Student: The target is a bacterial glutaredoxin: MTAPVKLYTTRFCPYCVSAKRLLQNKHVDYLEISVDGDLNKRAEMTELSGRRTVPQIWIGDLHIGGFDELAALDRQGRLDSLLEQAQ
The starting antibody Fv is: VH: QVQLQQSGPRLVRPSQTLSLTCAISGDSITARGFFWSWIRQSPSRGLEWLGRTFAHDSEFNKYAVSVESRITVNPDTSRNQFTLQLNSVTPEDTALYYCAREPHEGADDHYFDYWGQGTLVTVSS VL: QSALTQPASVSGSPGQSITISCTGTSSDVFLLKDIHWYQQHPDKAPKVLLYEISMRASGVSSRFSGSKSGNTASLTISGLQAEDQADYHCQSFDDDGYVVFGGGTKLTVL

This is the structural model for those sequences.
């Protein structure tokens, strides 16, 4: 069973593109939540993550952070197991 | 304090290349989360965005359709500056040119928070 | 044919409130999701006033406020002062990251 993956993004964000490419290369389904022009979604992201930057990424209930954190987990060989184990 | 200081010629002849430089102080061109843009202003067209560069990956460079065939924007990380080159200019390229910093990592931050002082460029024979 | 339409000029007296509109001309309303506003005094570079529709840039007075309804964004200046006399520009961008400016509005303080 794979953990649900959720990203808050904007349209013009290089780091959002990189995060989605990484997940797509691993054949991971993800929910993308655009915050473009959406004050409620921006507030939601900020409250849940404590950050105003995009992307913000969750695997299940675990807040990963942004692309740098996602990429670091992948380089460390830890991302695949997080995707497979978390609910 | 971030400052953008522009330099370049004020007069360019038709068919030549317009080259402008924007030097950055108080921040690095490689600072996380920024594009670096050129914008021009004329009485007939108002403010017109020309293009942007991303210092880490040119894949994310983008140019306005109106100038796309003639424009290049390049970072120079060793000098902490970026350049505009606009080829084959005509008198319609006469304008006040600005460089600007463009945040892109905030939740809807794609605006221009710091601007250069402006360079009036006249294209005339 | 700007994708963003602003009135050419607006005027008001000191102490009054005025509103400057910015209306998208396309049925694609993504251009209006992220509206930013700039103030430009004569012979000066533009300075960001509001970003993300209503967020004030650092050092900007609470007299400046922004809103959006449907296809129209609004900049409101309350308690109008002589120093507010300037050009005001709205700005948005499309899904592909192309930037669009409105035509600009000259505010005269009478």
């Amino acid at each position: 069973m794979t953990a649900p993956v959720k990203l808050y993004t904007t349209r013009f964000c290089p780091y959002c593109v990189s995060a989605k490419r990484l997940l797509q290369n691993k054949h991971v389904d993800y929910l993308e939540i655009s915050v473009d022009g959406d004050l409620n979604k921006r507030a939601e992201m900020t409250e849940l993550s404590g950050r105003r930057t995009v992307p913000q990424i969750w695997i299940g209930d675990l807040h990963i952070g942004g692309f740098d954190e996602l990429a670091a987990l992948d380089r460390q060989g830890r991302l695949d197991s997080l995707l497979e184990q978390a609910q | 304090q971030v400052q953008l200081q522009q330099s370049g010629p004020r007069l360019v002849r038709p068919s030549q290349t317009l080259s402008l430089t924007c030097a950055i102080s108080g921040d690095s061109i490689t600072a996380r989360g920024f594009f670096w843009s050129w914008i021009r202003q004329s009485p007939s067209r108002g403010l017109e965005w020309l293009g942007r560069t991303f210092a880490h990956d040119s894949e994310f460079n983008k140019y306005a359709v109106s100038v796309e065939s003639r424009i290049t924007v390049n970072p120079d990380t060793s000098r902490n500056q970026f350049t505009l080159q606009l080829n084959s200019v005509t008198p319609e390229d006469t304008a006040l040119y600005y460089c600007a910093r463009e945040p892109h990592e905030g939740a809807d931050d794609h605006y221009f928070d710091y601007w250069g002082q402006g360079t009036l460029v006249t294209v005339s024979s | 044919q700007s994708a963003l339409t602003q009135p050419a000029s607006v005027s008001g007296s000191p102490g009054q409130s005025i509103t400057i509109s910015c209306t998208g001309t396309s049925s694609d309303v993504f251009l209006l999701k992220d509206i930013h506003w700039y103030q430009q005094h004569p012979d000066k570079a533009p300075k960001v006033l509001l970003y993300e529709i209503s967020m004030r840039a650092s050092g900007v007075s609470s007299r400046f406020s922004g809103s959006k309804s449907g296809n129209t964004a609004s900049l409101t200046i309350s308690g109008l002062q002589a120093e507010d006399q300037a050009d005001y520009h709205c700005q948005s961008f499309d899904d592909d990251g192309y930037v669009v400016f409105g035509g600009g509005t000259k505010l005269t303080v009478l």
How does it sit?

Tutor: Nothing here is measured; structures and outcomes alike are computed predictions. Numbering is sequential along each chain, and residues not marked heavy or light are the target's. Heavy F35, F54, F60 and H104 surround P14, which lies in a helix with Y15. Heavy E105 pairs backbones with V54, while light K33 and D34 face the loop carrying D36 and G37.

Student: Round one changes light F to E at position 30, K to D at 33 and D to Y at 34. Light F30 has no lasting contact; the others touch D36 and G37. Does this favour binding?

Tutor: It favours predicted binding, and becomes the working design. Light D33 rests on G37, and light Y34 keeps the hydrogen bond to its backbone. Removing the acid crowding D36 may outweigh a lost salt bridge to R42.

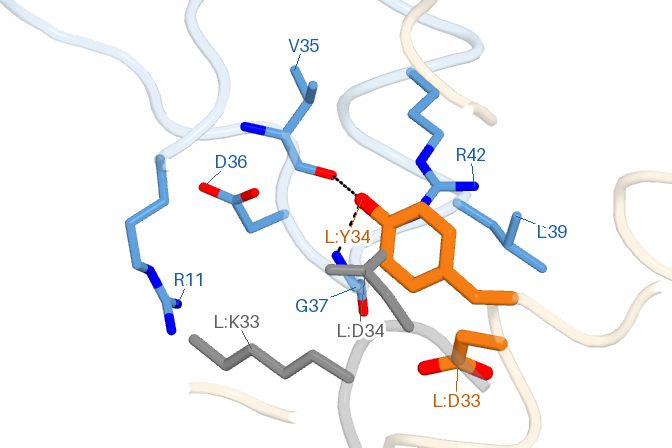
Light D to Y at 34 and K to D at 33 near D36 and G37, with old side chains gray, new orange and target blue. Only one of the repeated predictions is pictured each time, with dashes for its possible hydrogen bonds; a bond that most other predictions lack is treated as absent in the text.

Student: Next come heavy R to E at position 32 and A to S at 107, with light I to V at 53. Heavy R32 bridges to D68, heavy A107 meets R42, and light I53 lacks a partner. Recognition suffers, true?

Tutor: True, predicted recognition suffers greatly. No reliable pose emerges, though an acid facing D68 could repel it.

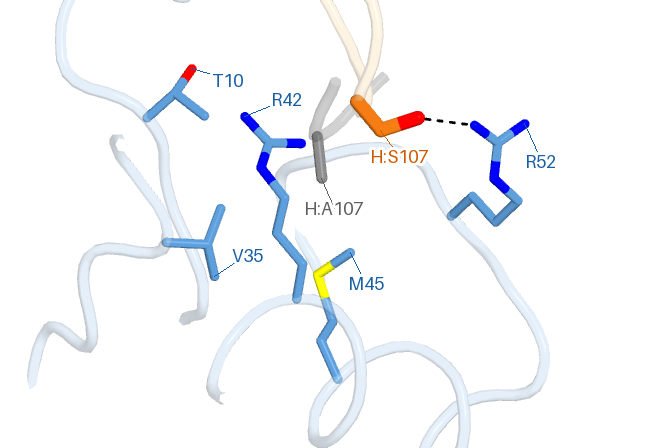
Heavy A to S at 107 near target R42 and R52.

Student: Take light D to N at position 33, which touches G37, and D to L at 95, which bridges to R11. Stickier?

Tutor: Yes, modelled as stickier, and both carry forward. Light N33 hydrogen-bonds to the G37 backbone, light L95 lies against R11 and D36, and light D96 takes over the bridge. Less negative charge near D36 may help.

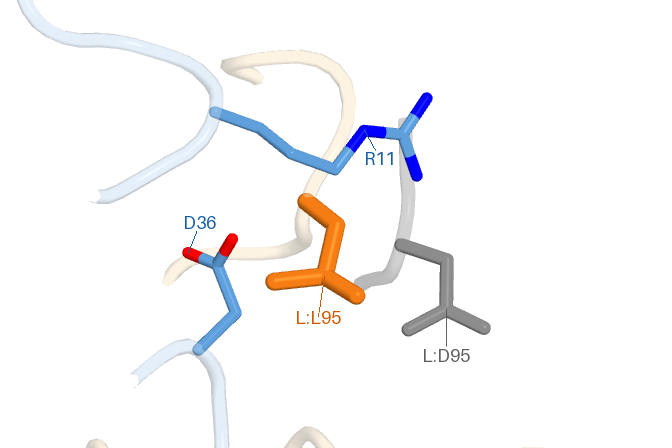
Light D to L at 95 near R11 and D36.

Student: Now heavy R to M at position 32 and E to T at 105, both touching Y15, with light Y to K at 34, which bonds to D36 and G37. Better or worse?

Tutor: Far worse, as predicted. Heavy M32 cannot salt-bridge D68, heavy T105 only grazes the target, and light K34 disengages. Any of these losses could matter.

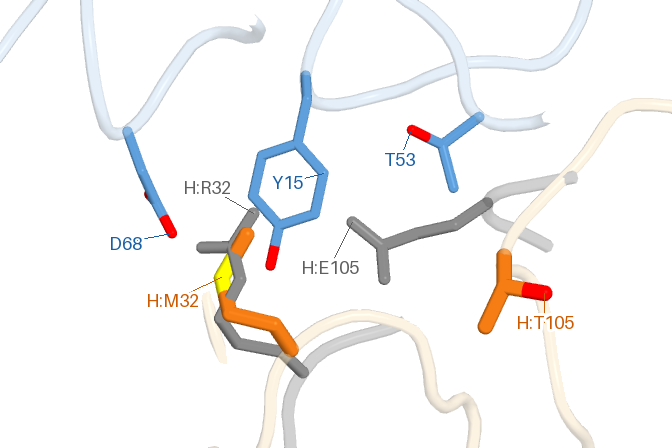
Heavy E to T at 105 and R to M at 32 near Y15, T53 and D68.

Student: Consider heavy F to Y at position 54 and G to S at 106, with light E to Y at 52. These respectively cover P14 and Y15, brush T53, and bridge to target R42 and R52. Would it bind less well?

Tutor: No, it is expected to bind about as well, so the working design stays. Heavy Y54 leaves Y15, but heavy S106 bonds to the target R52 backbone and light Y52 leans on L39 and R42, perhaps compensating.

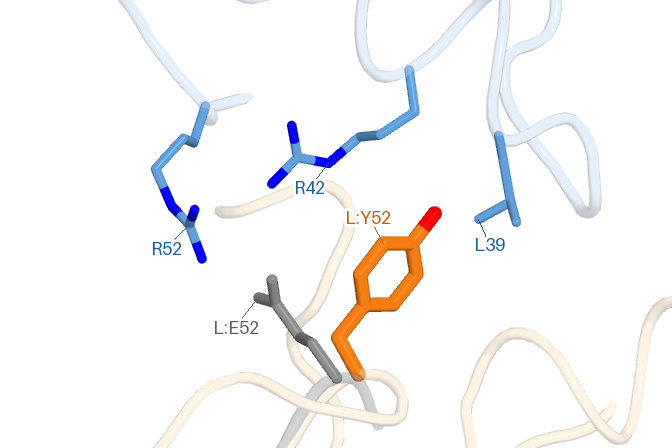
Light E to Y at 52 near target L39, R42 and R52.

Student: What about heavy G to F at position 33, with light Y to N at 34 and F to E at 93? They contact Y15, the D36 loop and F12, respectively. Favourable or unfavourable?

Tutor: Strongly unfavourable for predicted binding. Heavy F33 reaches Y15 and T53, but light N34 lets go and light E93 scarcely meets F12. Losing the light aromatics may be costly.

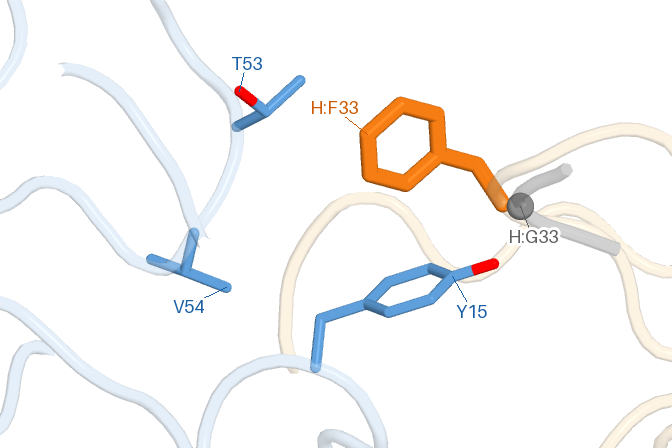
Heavy G to F at 33 near Y15 and T53.

Student: Next are heavy F to Y at position 35, H to Q at 104 and E to G at 105, which together cover F12, P14 and Y15. Is recognition impaired?

Tutor: Yes, severely in the prediction. Heavy Y35 bonds to the F12 backbone and heavy Q104 retains its neighbours, but heavy G105 loses Y15 and the V54 pairing. Glycine may loosen the loop.

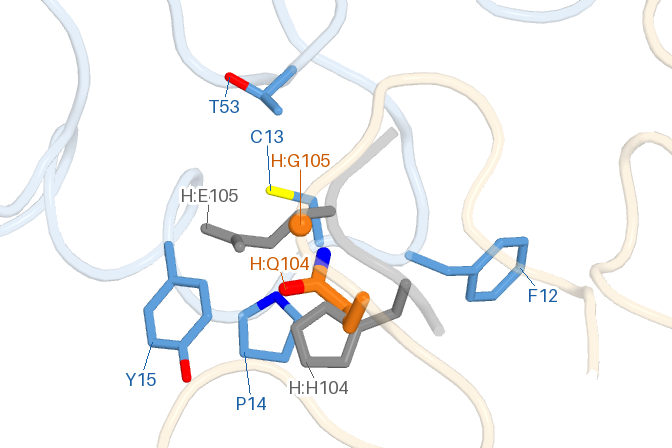
Heavy H to Q at 104 and E to G at 105 near P14, Y15 and T53.

Student: Try heavy F to Y at position 60, against P14 and V17, and light L to D at 95, against R11 and D36. Any stickier?

Tutor: No, modelled as far less sticky. Heavy Y60 keeps its contacts, while light D95 only skims R11 and packing around F12 thins. This round alone cannot apportion blame.

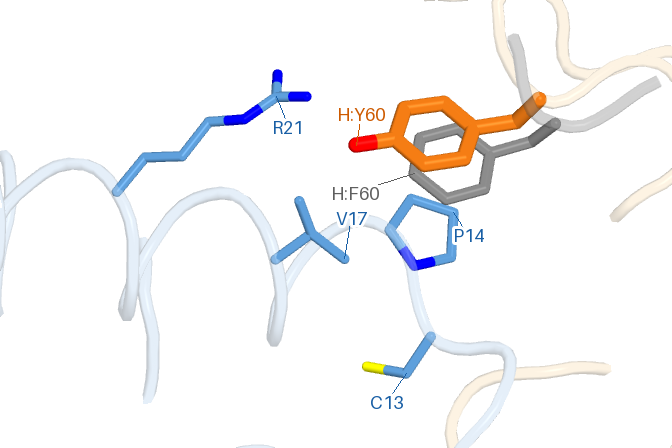
Heavy F to Y at 60 near P14 and V17.

Student: And light L to D at position 95 again, with light F to L at 93, which touches F12: better or worse?

Tutor: Neither; predicted binding is about equal, and the changes aren't kept. Light L93 still meets F12. Since light D95 is tolerated here, heavy Y60 probably explains the previous drop, though its contacts don't show why.

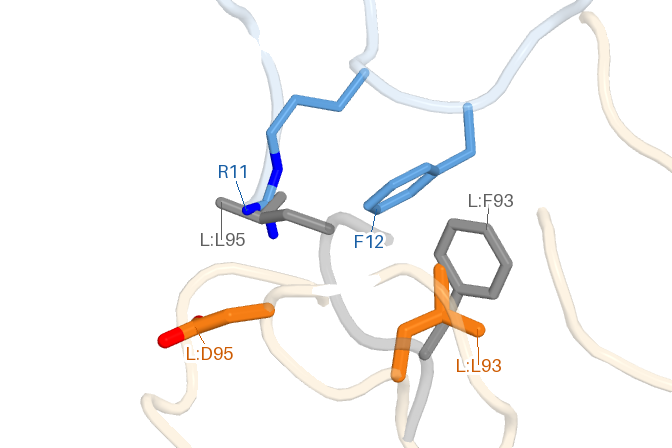
Light L to D at 95 and F to L at 93 near R11 and F12, with the old binder overlaid on the new pose.

Student: Now heavy G to W at position 33, E to Y at 105 and G to N at 106. The first two contact Y15; the third brushes target R52. Would binding weaken?

Tutor: Yes, computed binding is much weaker. Heavy W33 meets Y15 and heavy N106 meets target R52, but heavy Y105 loses the V54 pairing. The added bulk may not fit.

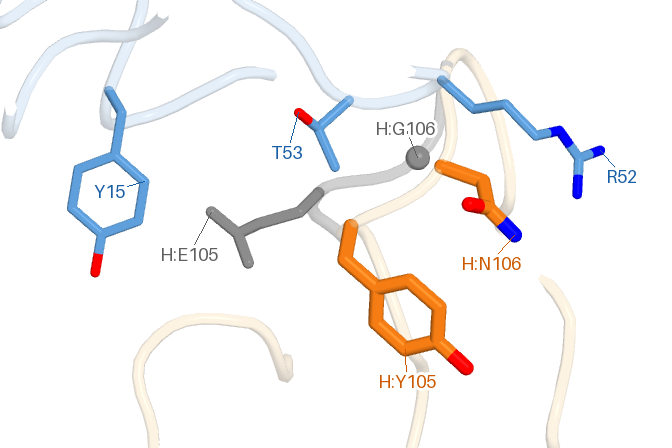
Heavy E to Y at 105 and G to N at 106 near target Y15, R52 and T53.

Student: How about heavy F to V at position 35 and R to Q at 52, both on F12, with light E to V at 52, which bridges to target arginines?

Tutor: That strongly disfavours predicted binding. Both heavy residues lose touch, and light V52 hardly reaches R42. The shorter side chains apparently sacrifice packing and charge pairing.

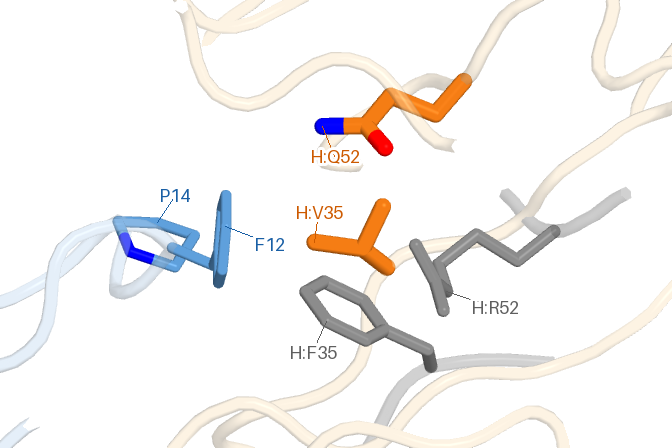
Heavy F to V at 35 and R to Q at 52 near F12 and P14.

Student: Take heavy R to N at position 52 and E to M at 105, with light L to I at 95, touching F12, Y15 and R11 respectively. Recognition declines, true?

Tutor: True, predicted recognition falls sharply. The light I95 backbone bonds to R11, but heavy N52 leaves F12 and heavy M105 loses the V54 pairing. Every replacement of heavy E105 loses it, suggesting glutamate positions the loop, though none comes alone.

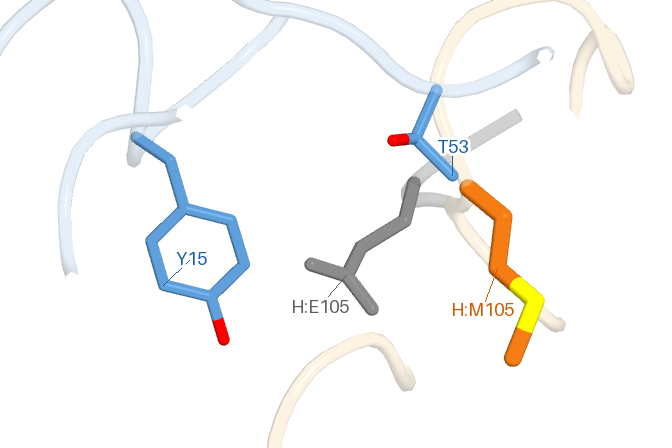
Heavy E to M at 105 near Y15 and T53.

Student: Do heavy F to Y at position 35, on F12 and P14, and A to V at 107, on target R42 and R52, make it stickier?

Tutor: No, it is predicted to be less sticky. Heavy Y35 bonds to the F12 backbone, and heavy V107 reaches V35 and M45 but loses its backbone bond with target R52. Extra bulk may shift the fit.

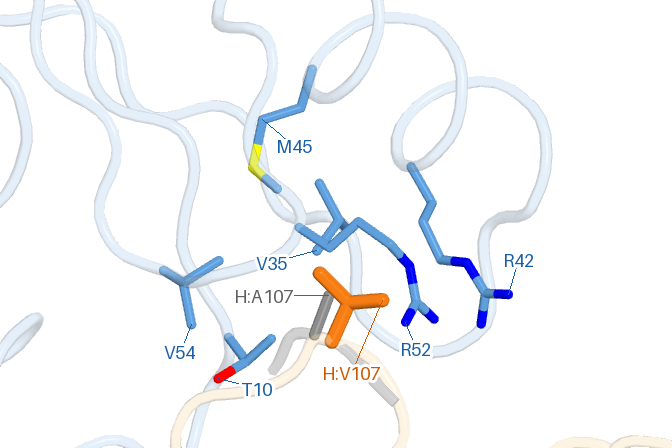
Heavy A to V at 107 near V35, R42 and M45.

Student: Next is heavy H to F at position 104, on P14 and Y15, with light E to F at 30, without a partner, and L to D at 95, on R11 and D36. Better or worse?

Tutor: Better in the prediction, giving a new working design. Heavy F104 covers C13 as well as P14 and Y15. Light F30 makes no lasting contact and light D95 little, so the nonpolar heavy ring is the likeliest contributor, though it isn't tested alone.

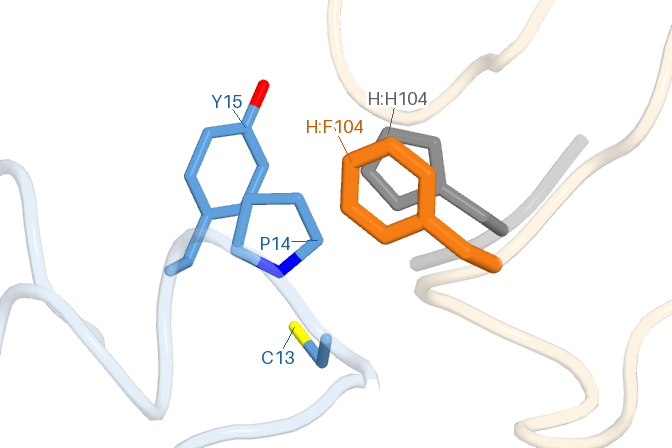
Heavy H to F at 104 near C13, P14 and Y15.

Student: Consider heavy R to W at position 32, F to I at 35 and F to M at 104. The first bridges to D68; the others flank P14. Would it bind less well?

Tutor: Yes, it is expected to bind far less well. Without a trustworthy pose, blaming the lost charge and rings is conjecture.

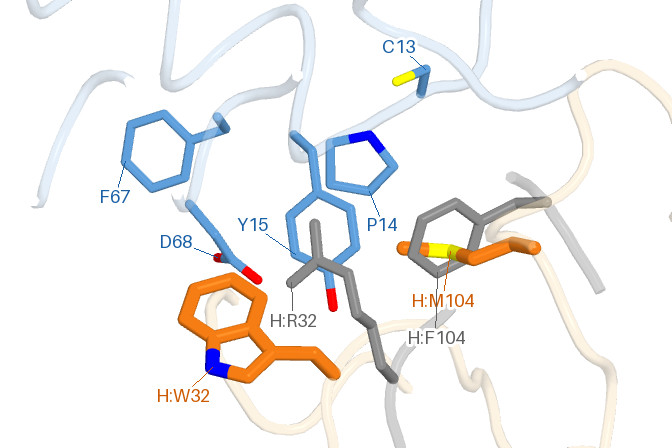
Heavy R to W at 32 and F to M at 104 near P14, Y15 and D68.

Student: Do heavy R to K at position 32, on Y15 and D68, and F to L at 60, on P14 and V17, favour binding?

Tutor: They strongly disfavour predicted binding. Heavy K32 preserves its contacts, whereas heavy L60 loses V17. Leucine may be too small, although lysine could contribute.

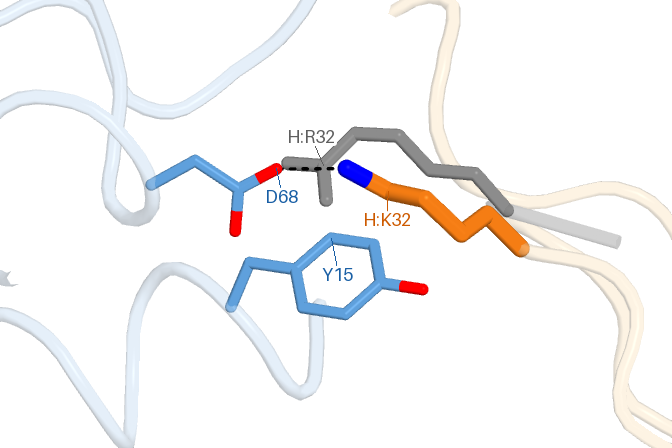
Heavy R to K at 32 near Y15 and D68.

Student: Which design ranks highest overall?

Tutor: The working design from round fourteen: VH: QVQLQQSGPRLVRPSQTLSLTCAISGDSITARGFFWSWIRQSPSRGLEWLGRTFAHDSEFNKYAVSVESRITVNPDTSRNQFTLQLNSVTPEDTALYYCAREPFEGADDHYFDYWGQGTLVTVSS VL: QSALTQPASVSGSPGQSITISCTGTSSDVFLLNYIHWYQQHPDKAPKVLLYEISMRASGVSSRFSGSKSGNTASLTISGLQAEDQADYHCQSFDDDGYVVFGGGTKLTVL
It differs from the start by heavy H to F at position 104, and light K to N at 33 and D to Y at 34. Predicted binding is far better, with moderate confidence in the interface.

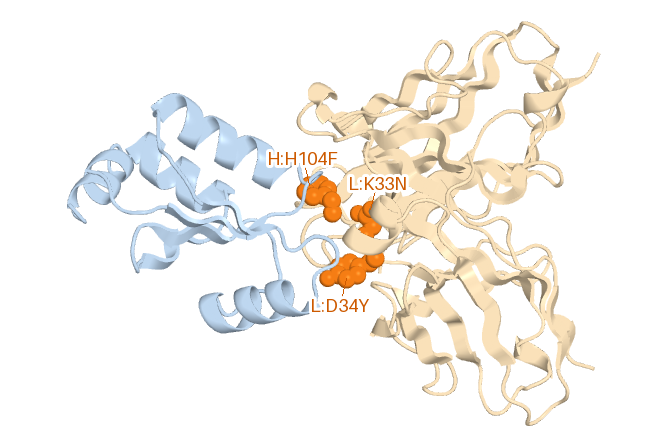
The final complex, with target pale blue, binder pale orange and side chains differing from the start as orange spheres.

Student: What does this target want from a binder?

Tutor: The predictions favour phenylalanines around P14 at heavy 35, 60 and 104, heavy R32 opposite D68, heavy E105 beside V54, and small residues at heavy 33 and 107. Near the D36 loop they favour neutral hydrogen-bonding residues, light N33 and Y34, and against F12 a hydrophobic side chain at light 93. They suggest avoiding acids crowded against D36, replacement of heavy E105, and hydroxylated or smaller residues at heavy 35 and 60. Because the changes come in groups, each preference remains an inference.